The binder covered a surface made mostly of loops, edged by strand residues and the end of a helix, where acidic side chains lay among exposed backbone groups and small nonpolar patches. That surface belonged to a dihydroneopterin aldolase/epimerase domain-containing protein from Pseudomonadota, and the binder was a 69-residue minibinder. All structures and binding outcomes here were computed, not measured.

Target: MKAQIELTDLDLNIAIGSYTEGDVVPDKHILDLNLSIDPALVLIDQDQMDRVFDYDPLIREIQRLAEEMHYETQERFITRIVDECVRYNEIKSVEVFLRKSPVFGSSGELGVRLEIGESDLANLRTNR

Starting design: GSAKRLKNFRARDEQGNTLQVLVDEDGEMYERERNKNLTEAQKEILVEALKKQNPELYEKYLEAKRRQQ

Predicted complex (target, then binder):
Amino acid sequence: MKAQIELTDLDLNIAIGSYTEGDVVPDKHILDLNLSIDPALVLIDQDQMDRVFDYDPLIREIQRLAEEMHYETQERFITRIVDECVRYNEIKSVEVFLRKSPVFGSSGELGVRLEIGESDLANLRTNR
Amino acid sequence: GSAKRLKNFRARDEQGNTLQVLVDEDGEMYERERNKNLTEAQKEILVEALKKQNPELYEKYLEAKRRQQ
């Protein structure tokens, strides 16, 4: 039995990149975030917030981090997302996909996807 | 001259509209083609975003603005 929390197509208020004349500057940076959790946090016997994983603080902090500074790379912001995710023991594994568009003329998406399995995430948590 | 590096800065106004500008390494601000005709209020929101997100470049922006006086 597997359970996930999925955030899809979040248009981030984020400043990423440096460009020269002639470069296509992206209009959007879009985040997908997928978090594996214990199925017991989905199959609950009482309709109460203390029975589930409350993801609202995580999502608020990701948006705050997006607005905190200019980022040169998508990878740097992904790193900060992961740093925040490791603070939540309920999160067993993380998949993050950050993408920008357009990248060629008026079309195209270019993104970075990072998948962190349960053992790797536990190691990141321990090495903090 | 030589090609300058432009940083993309982004903010949202109170209506949720996406606002964007490009800022070069000397602090000069350029409107993007897809985000033209920014109101003074929208420009102020972007300047606040620049100040928060890159204070060093914000200081260059202020210096550049003074030279235009």
């Amino acid at each position: 039995m597997k359970a996930q929390i999925e955030l899809t197509d979040l248009d981030l208020n984020i400043a990423i990149g440096s460009y020269t004349e002639g470069d296509v500057v992206p209009d959007k940076h879009i985040l997908d975030l997928n978090l594996s959790i214990d199925p017991a946090l989905v199959l609950i016997d009482q309709d109460q917030m203390d029975r589930v994983f409350d993801y609202d603080p995580l999502i608020r902090e990701i948006q705050r981090l997006a607005e905190e500074m200019h980022y040169e790379t998508q990878e740097r912001f992904i790193t900060r997302i992961v740093d925040e995710c490791v603070r939540y023991n309920e999160i067993k594994s993380v998949e993050v996909f950050l993408r920008k568009s357009p990248v060629f003329g008026s079309s195209g998406e270019l993104g970075v996807r990072l998948e962190i399995g349960e053992s790797d995430l536990a190691n990141l948590r321990t090495n903090r | 001259g030589s090609a300058k590096r432009l940083k993309n800065f982004r903010a949202r106004d109170e209506q949720g509209n996406t606002l964007q500008v490009l800022v070069d390494e000397d602090g000069e601000m350029y409107e993007r083609e897809r985000n033209k005709n920014l109101t003074e209020a929208q420009k102020e929101i972007l300047v606040e975003a620049l100040k928060k997100q890159n204070p060093e470049l914000y200081e260059k922006y202020l210096e550049a603005k003074r030279r235009q006086q």

In the starting model, the binder's first strand ran along a target loop, with L6 pairing backbone to backbone with target Y19 and R10 forming a salt bridge to target D11. Binder N8, L22 and R32 gathered around target V25, while R32 and R34 formed salt bridges to target D27. From the binder's first helix, Q53 reached target E67, M69 and H70. Each variant was built on and compared with the reference, the best design up to that point, beginning with this one.

Predicted affinity for R10K, Q20Y, R32L and R34V together: compromised. All four original side chains had contacted target D27, and R10 had also paired with target D11. The variant could not be placed reliably. Stripping charge and hydrogen bond donors from around an aspartate was a plausible cause, though no single edit could be blamed.

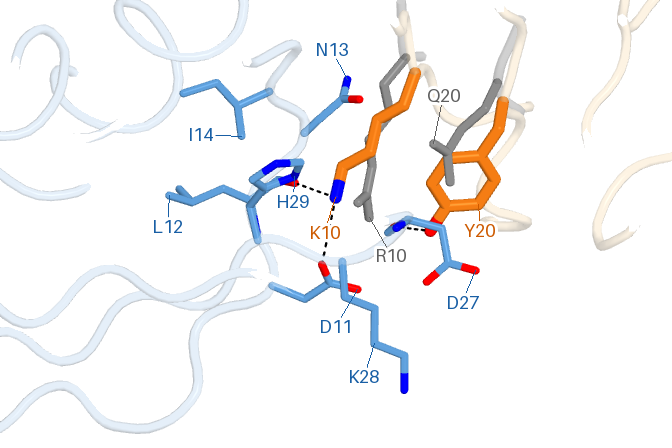
R10K and Q20Y near target D11, N13 and D27, with old side chains in gray, new ones in orange and target residues in blue. These views use one predicted model apiece and draw its polar contacts as dashes; the description keeps to bonds found in a majority of the models.

Against the target, the R5K variant was predicted to perform on par with the reference. Arginine and lysine at this binder loop position both only grazed target S18, Y19 and T20, so the exchange had little to disturb. It was not kept.

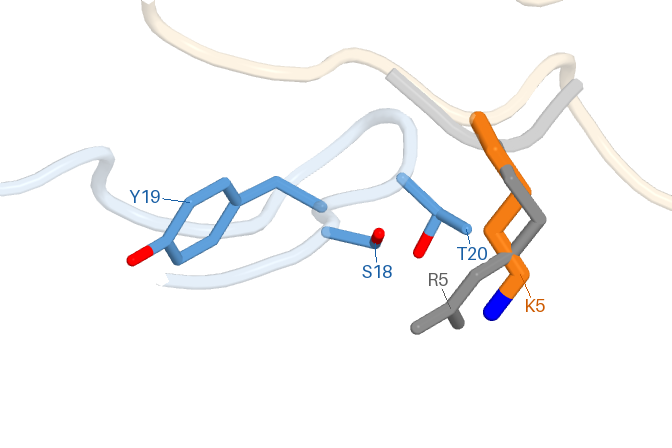
R5K beside target S18, Y19 and T20.

The next variant combined A3L, R10N, R34K and Q53N, which worsened predicted binding. No dependable pose emerged. Binder A3 had hardly met target T20, and R34K preserved a charge. Asparagine, however, could not reproduce the salt bridge from R10 to target D11, and might have fallen short of the target E67 backbone that Q53 reached. These effects were not separated.

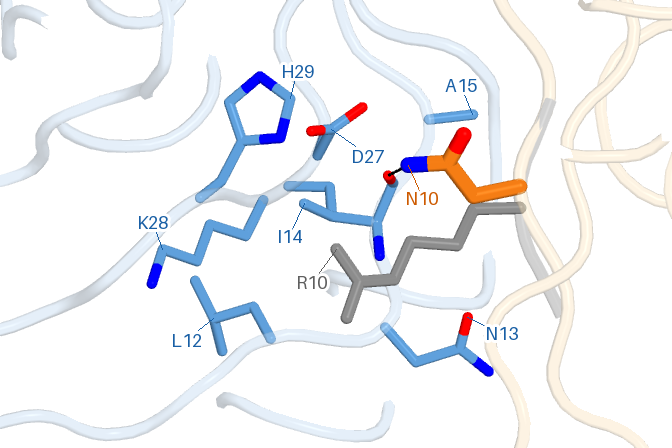
R10N near target L12, N13 and D27.

R34W, in a binder loop, left predicted binding as it was. Tryptophan still lay against target D27 and replaced the salt bridge with a hydrogen bond, while binder R10 lost its bond to the D27 backbone. The charge at position 34 therefore looked dispensable, but the reference retained arginine.

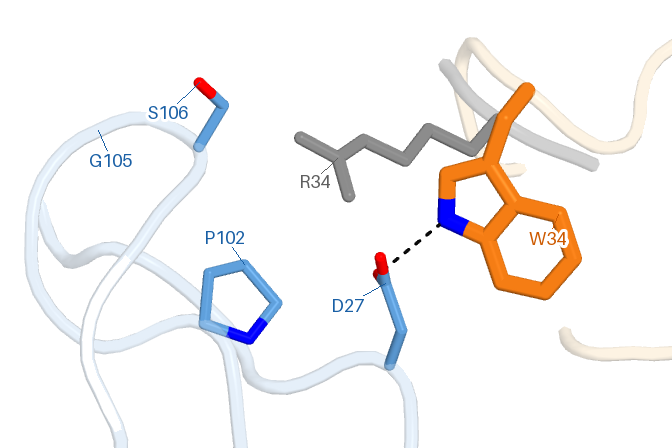
R34W with target D27, P102, G105 and S106.

The combined edits R5Y, R10Y, R34Q and K52D severely compromised predicted affinity, and the binder's placement became uncertain. Four positive charges were removed, including the partners of target D11 and D27, and an aspartate appeared where binder K52 had skirted target E67 and E68. A poorer charge match to this acidic surface was a reasonable reading of the set.

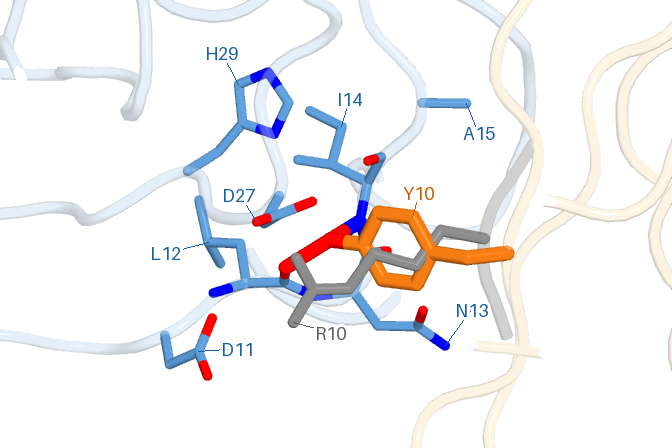
R10Y near target D11, L12, N13 and D27.

L22E, within the binder's second strand, disfavored binding in the prediction. Leucine had rested against target V25, and with glutamate the model settled on no clear arrangement. A carboxylate is costly to shield from water, and a valine side chain offers it no polar partner, which probably explained the loss.

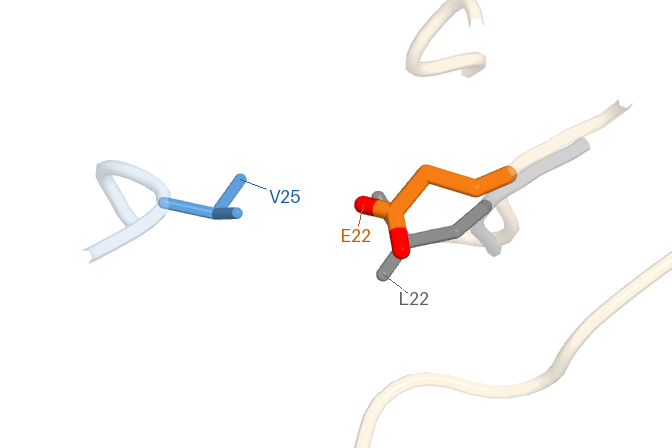
L22E next to target V25.

Computed affinity for L6W, N8T, R10Y and R32K together: reduced. The original residues had held the target at Y19, V25, D11 and D27, and their replacements gave no trustworthy pose. Tyrosine lacks arginine's charge, and lysine cannot spread hydrogen bonds as widely, but the share of each edit remained unknown.

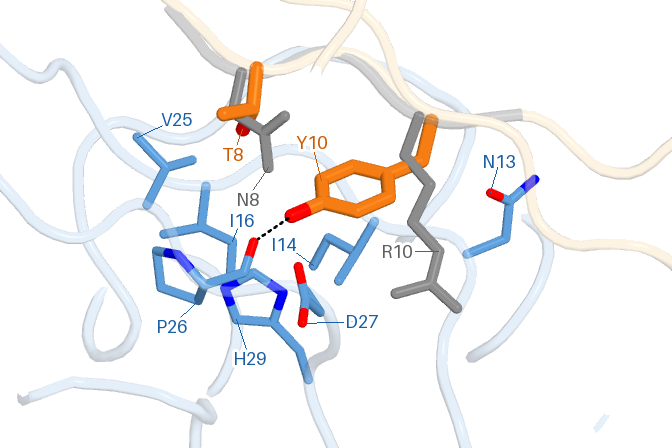
R10Y and N8T near target N13, V25, P26 and D27.

The K4R variant performed about as well as the reference in the calculation. Either side chain sat in a binder loop at the rim of the interface, only brushing target Y19, T20 and E21. The starting design remained the reference.

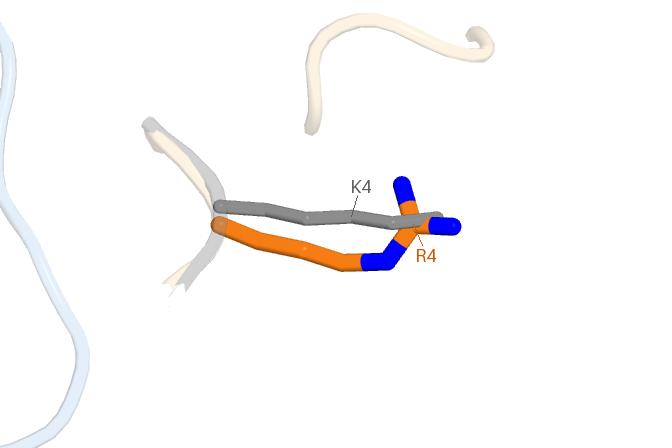
K4R, with no target residue near enough to be drawn.

Next came K7I, which improved predicted binding. On the binder's first strand, lysine had hydrogen bonded to target S18, leaned on H70 and formed a salt bridge with E72. Isoleucine gave up the polar links and nestled against S18 and H70. Binder F9 shifted from target H70 to A15 and binder Q53 gained contact with target E67, while binder R10 and R12 each lost a hydrogen bond to the target backbone. A branched, strand-favoring side chain may have fitted closely enough to outweigh those losses. K7I was carried forward.

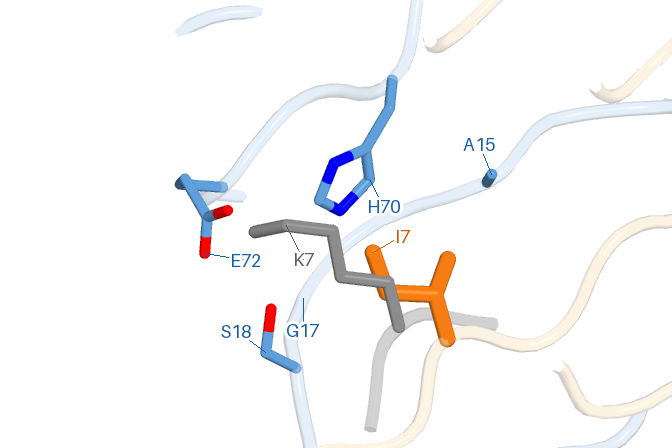
K7I among target A15, S18, H70 and E72.

L6G, R10N, L22S and Q53V, spread across two strands and a helix of the binder, greatly weakened predicted binding. No reliable complex was obtained. Glycine could have loosened the strand paired with target Y19, asparagine removed the charge facing target D11, serine offered target V25 little nonpolar surface, and valine had no side-chain donor for target E67. Any of these might have contributed.

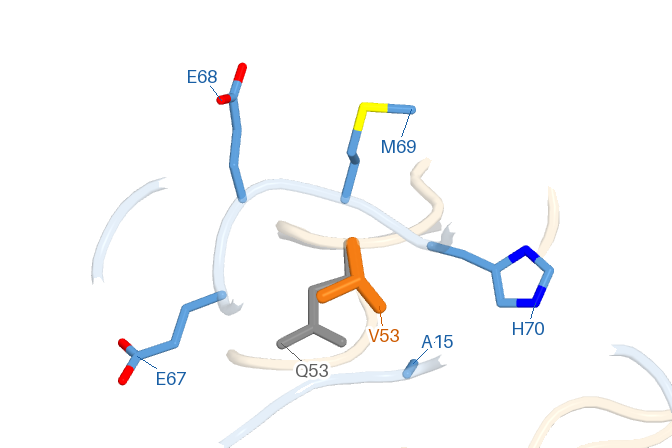
Q53V near target E67, E68, M69 and H70.

The L6A edit boosted predicted affinity and joined K7I in the reference. Alanine kept the same backbone hydrogen bond to target Y19 that leucine had made, so the contacts did not explain the gain. They did suggest that this first-strand position worked through its main chain and had no need of a large side chain.

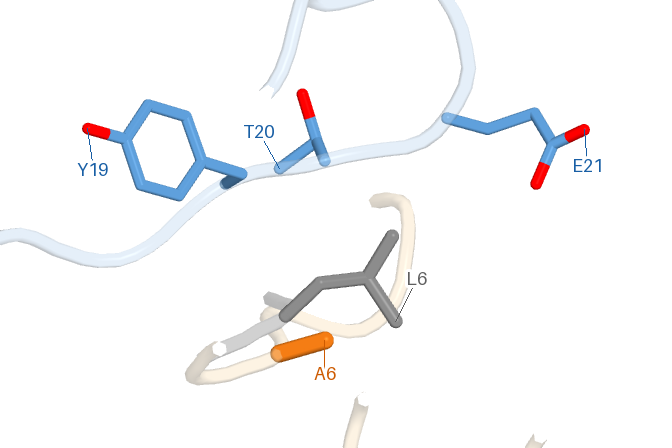
L6A beside target Y19, T20 and E21.

L22A, in the binder's second strand, strongly disfavored modelled binding. Alanine no longer reached target V25 or held any other lasting target contact, and binder F9 lost its contact with target A15. Together with L22E, this implied that position 22 needed both nonpolar character and enough length to span the gap.

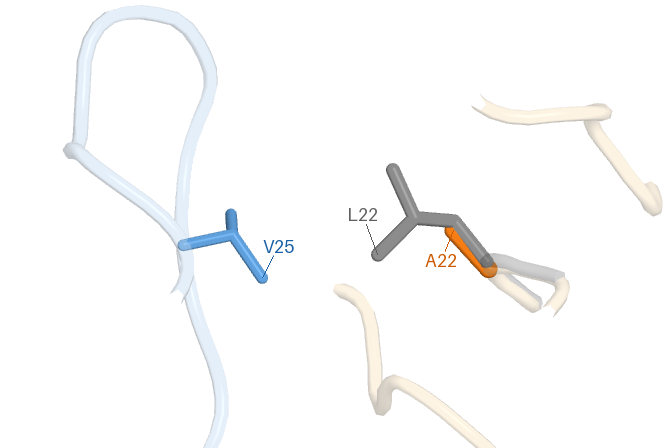
L22A opposite target V25.

Expected affinity for R5K on the updated reference: unaltered. By now binder R5 lay against target S18 and donated a hydrogen bond to its backbone. Lysine kept the contact without the bond, which apparently contributed little. The edit was set aside.

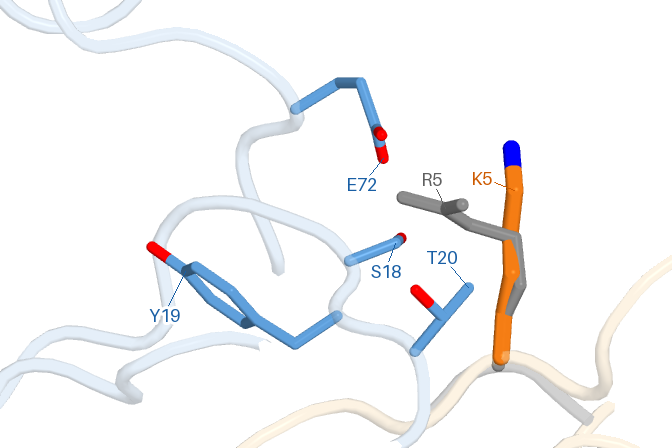
R5K with target S18, Y19, T20 and E72.

Against the target, the A6E variant was computed to perform worse than the reference. The backbone bond to target Y19 survived and binder I7 gained contact with target S18, but binder A3 came away from target T20. Adding a carboxylate near an acidic target loop may have been unfavorable, although the contacts showed no direct repulsion. Alanine stayed.

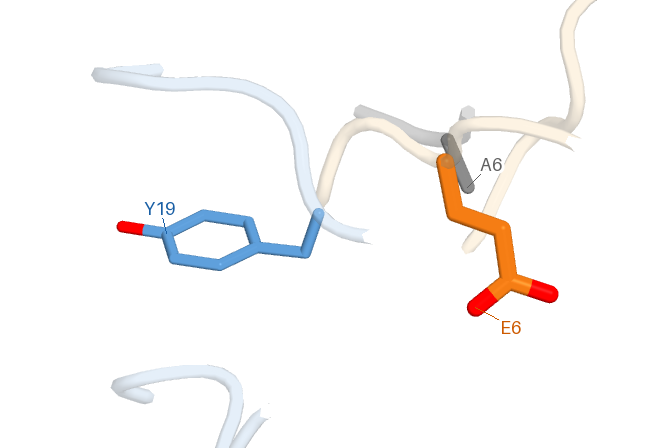
A6E beside target Y19.

Another variant carried I7T, N8V, R10L and A11S, which sharply worsened predicted binding. These first-strand edits left the binding mode unresolved. Binder I7 had covered target H70, N8 had met target V25, and R10 had engaged target D11, L12, D27 and K28, whereas A11 was marginal. Leucine could supply none of the arginine's polar bonds, making R10L a suspect, though not a proven cause.

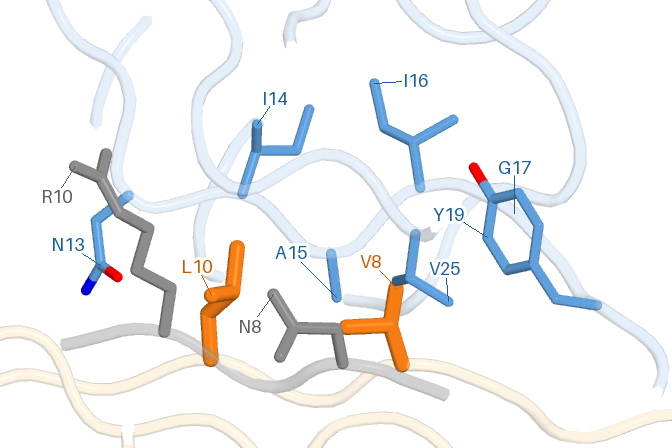
R10L and N8V near target N13, A15, Y19 and V25.

N8G, in the binder's first strand, weakened predicted binding by a wide margin. Asparagine had sat against target V25, while glycine only skimmed target A15. A new hydrogen bond from binder Q20 to the backbone of target P26 did not compensate. Lost cover for V25 and a more flexible strand were both plausible reasons.

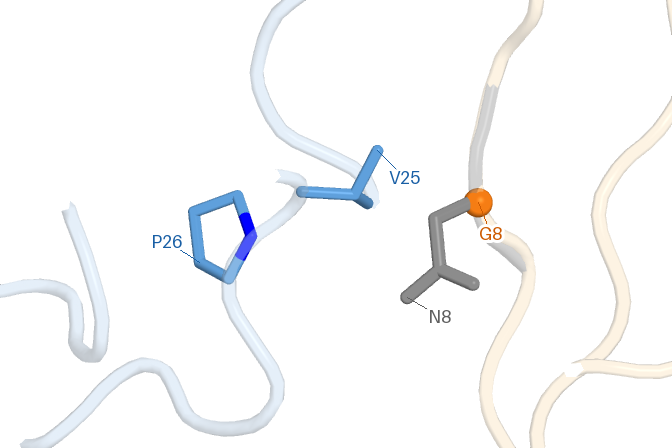
N8G near target V25 and P26.

Together, R5K, R12E, Q20M and L22M raised predicted affinity, and all four entered the reference. Binder K5 stayed against target S18 without the backbone hydrogen bond, and E12 gave up the salt bridge from R12 to target D11, scarcely reaching target N13. On the binder's second strand, M20 and M22 maintained the contacts with target D27 and V25, respectively. Binder R10 traded a bond to the backbone of target L12 for one to target N13. Flexible methionines may have fitted the surface better, and R5K alone had been neutral, but the gain could not be assigned to one edit.

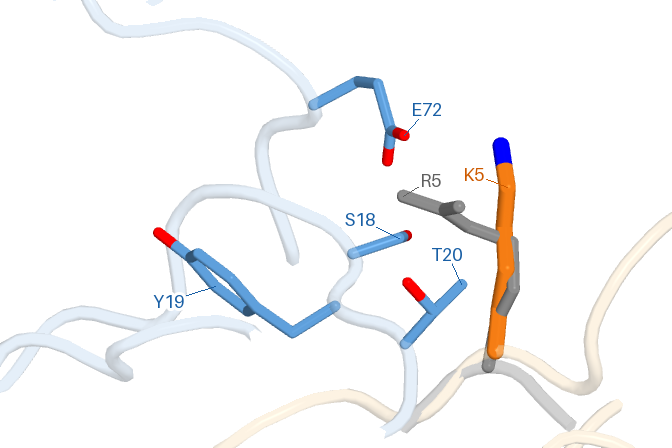
R5K near target S18, Y19, T20 and E72.

R34E, within the binder loop facing target D27, had a neutral influence on predicted binding. Glutamate made no persistent target contact, and the salt bridges to D27 from both R34 and binder R32 disappeared. The contacts did not explain this tolerance, though salt bridges exposed to water often add little net stability. As with R34W, the edit was not adopted.

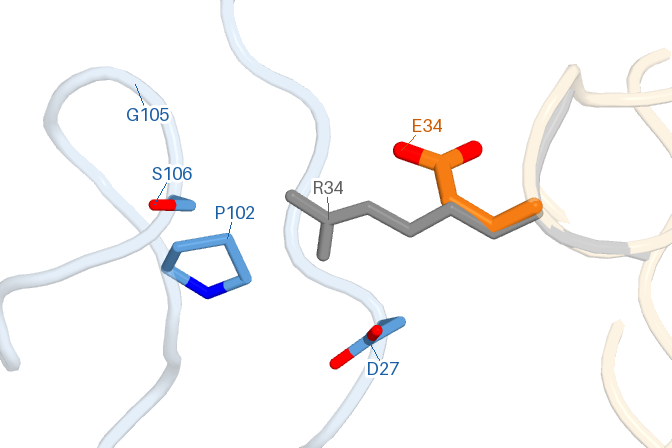
R34E with target D27, P102, G105 and S106.

The best design overall carried R5K, L6A, K7I, R12E, Q20M and L22M. It was predicted to bind far better than the starting design, and its interface was modelled with confidence.

Final design: GSAKKAINFRAEDEQGNTLMVMVDEDGEMYERERNKNLTEAQKEILVEALKKQNPELYEKYLEAKRRQQ

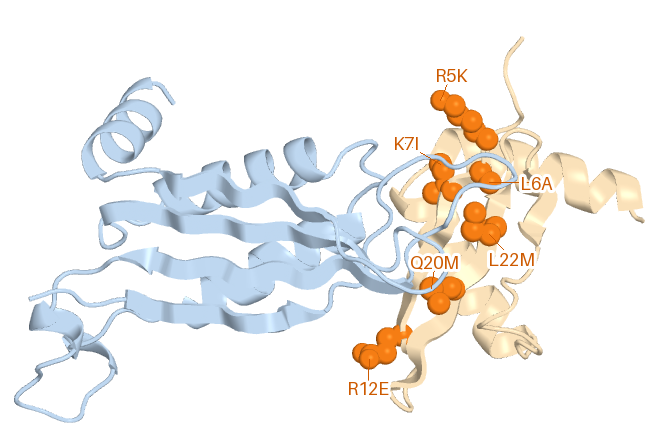
The whole final complex, with the target in pale blue, the binder in pale orange and side chains that differ from the start as orange spheres.

The predictions favored a binder that covered target V25 from two strands, with asparagine at position 8 and a long nonpolar side chain, leucine or methionine, at position 22. Along the first strand they preferred a small alanine at 6, where the backbone paired with target Y19, and isoleucine over lysine at 7, against target H70. Methionine at 20 was compatible with target D27. The best models also retained binder R10 facing target D11, R32 bonding to the backbone of target V25 and P26, and Q53 beside target E67 and H70. Every variant that replaced one of these three fared worse, though always with other edits present.

Binder positions 4 and 5 accepted either lysine or arginine, and position 34 tolerated even a charge reversal, so a salt bridge in the model was not enough to mark a residue as important. The changes the predictions most clearly argued against were glycine at 8, a short or acidic side chain at 22, and glutamate at 6.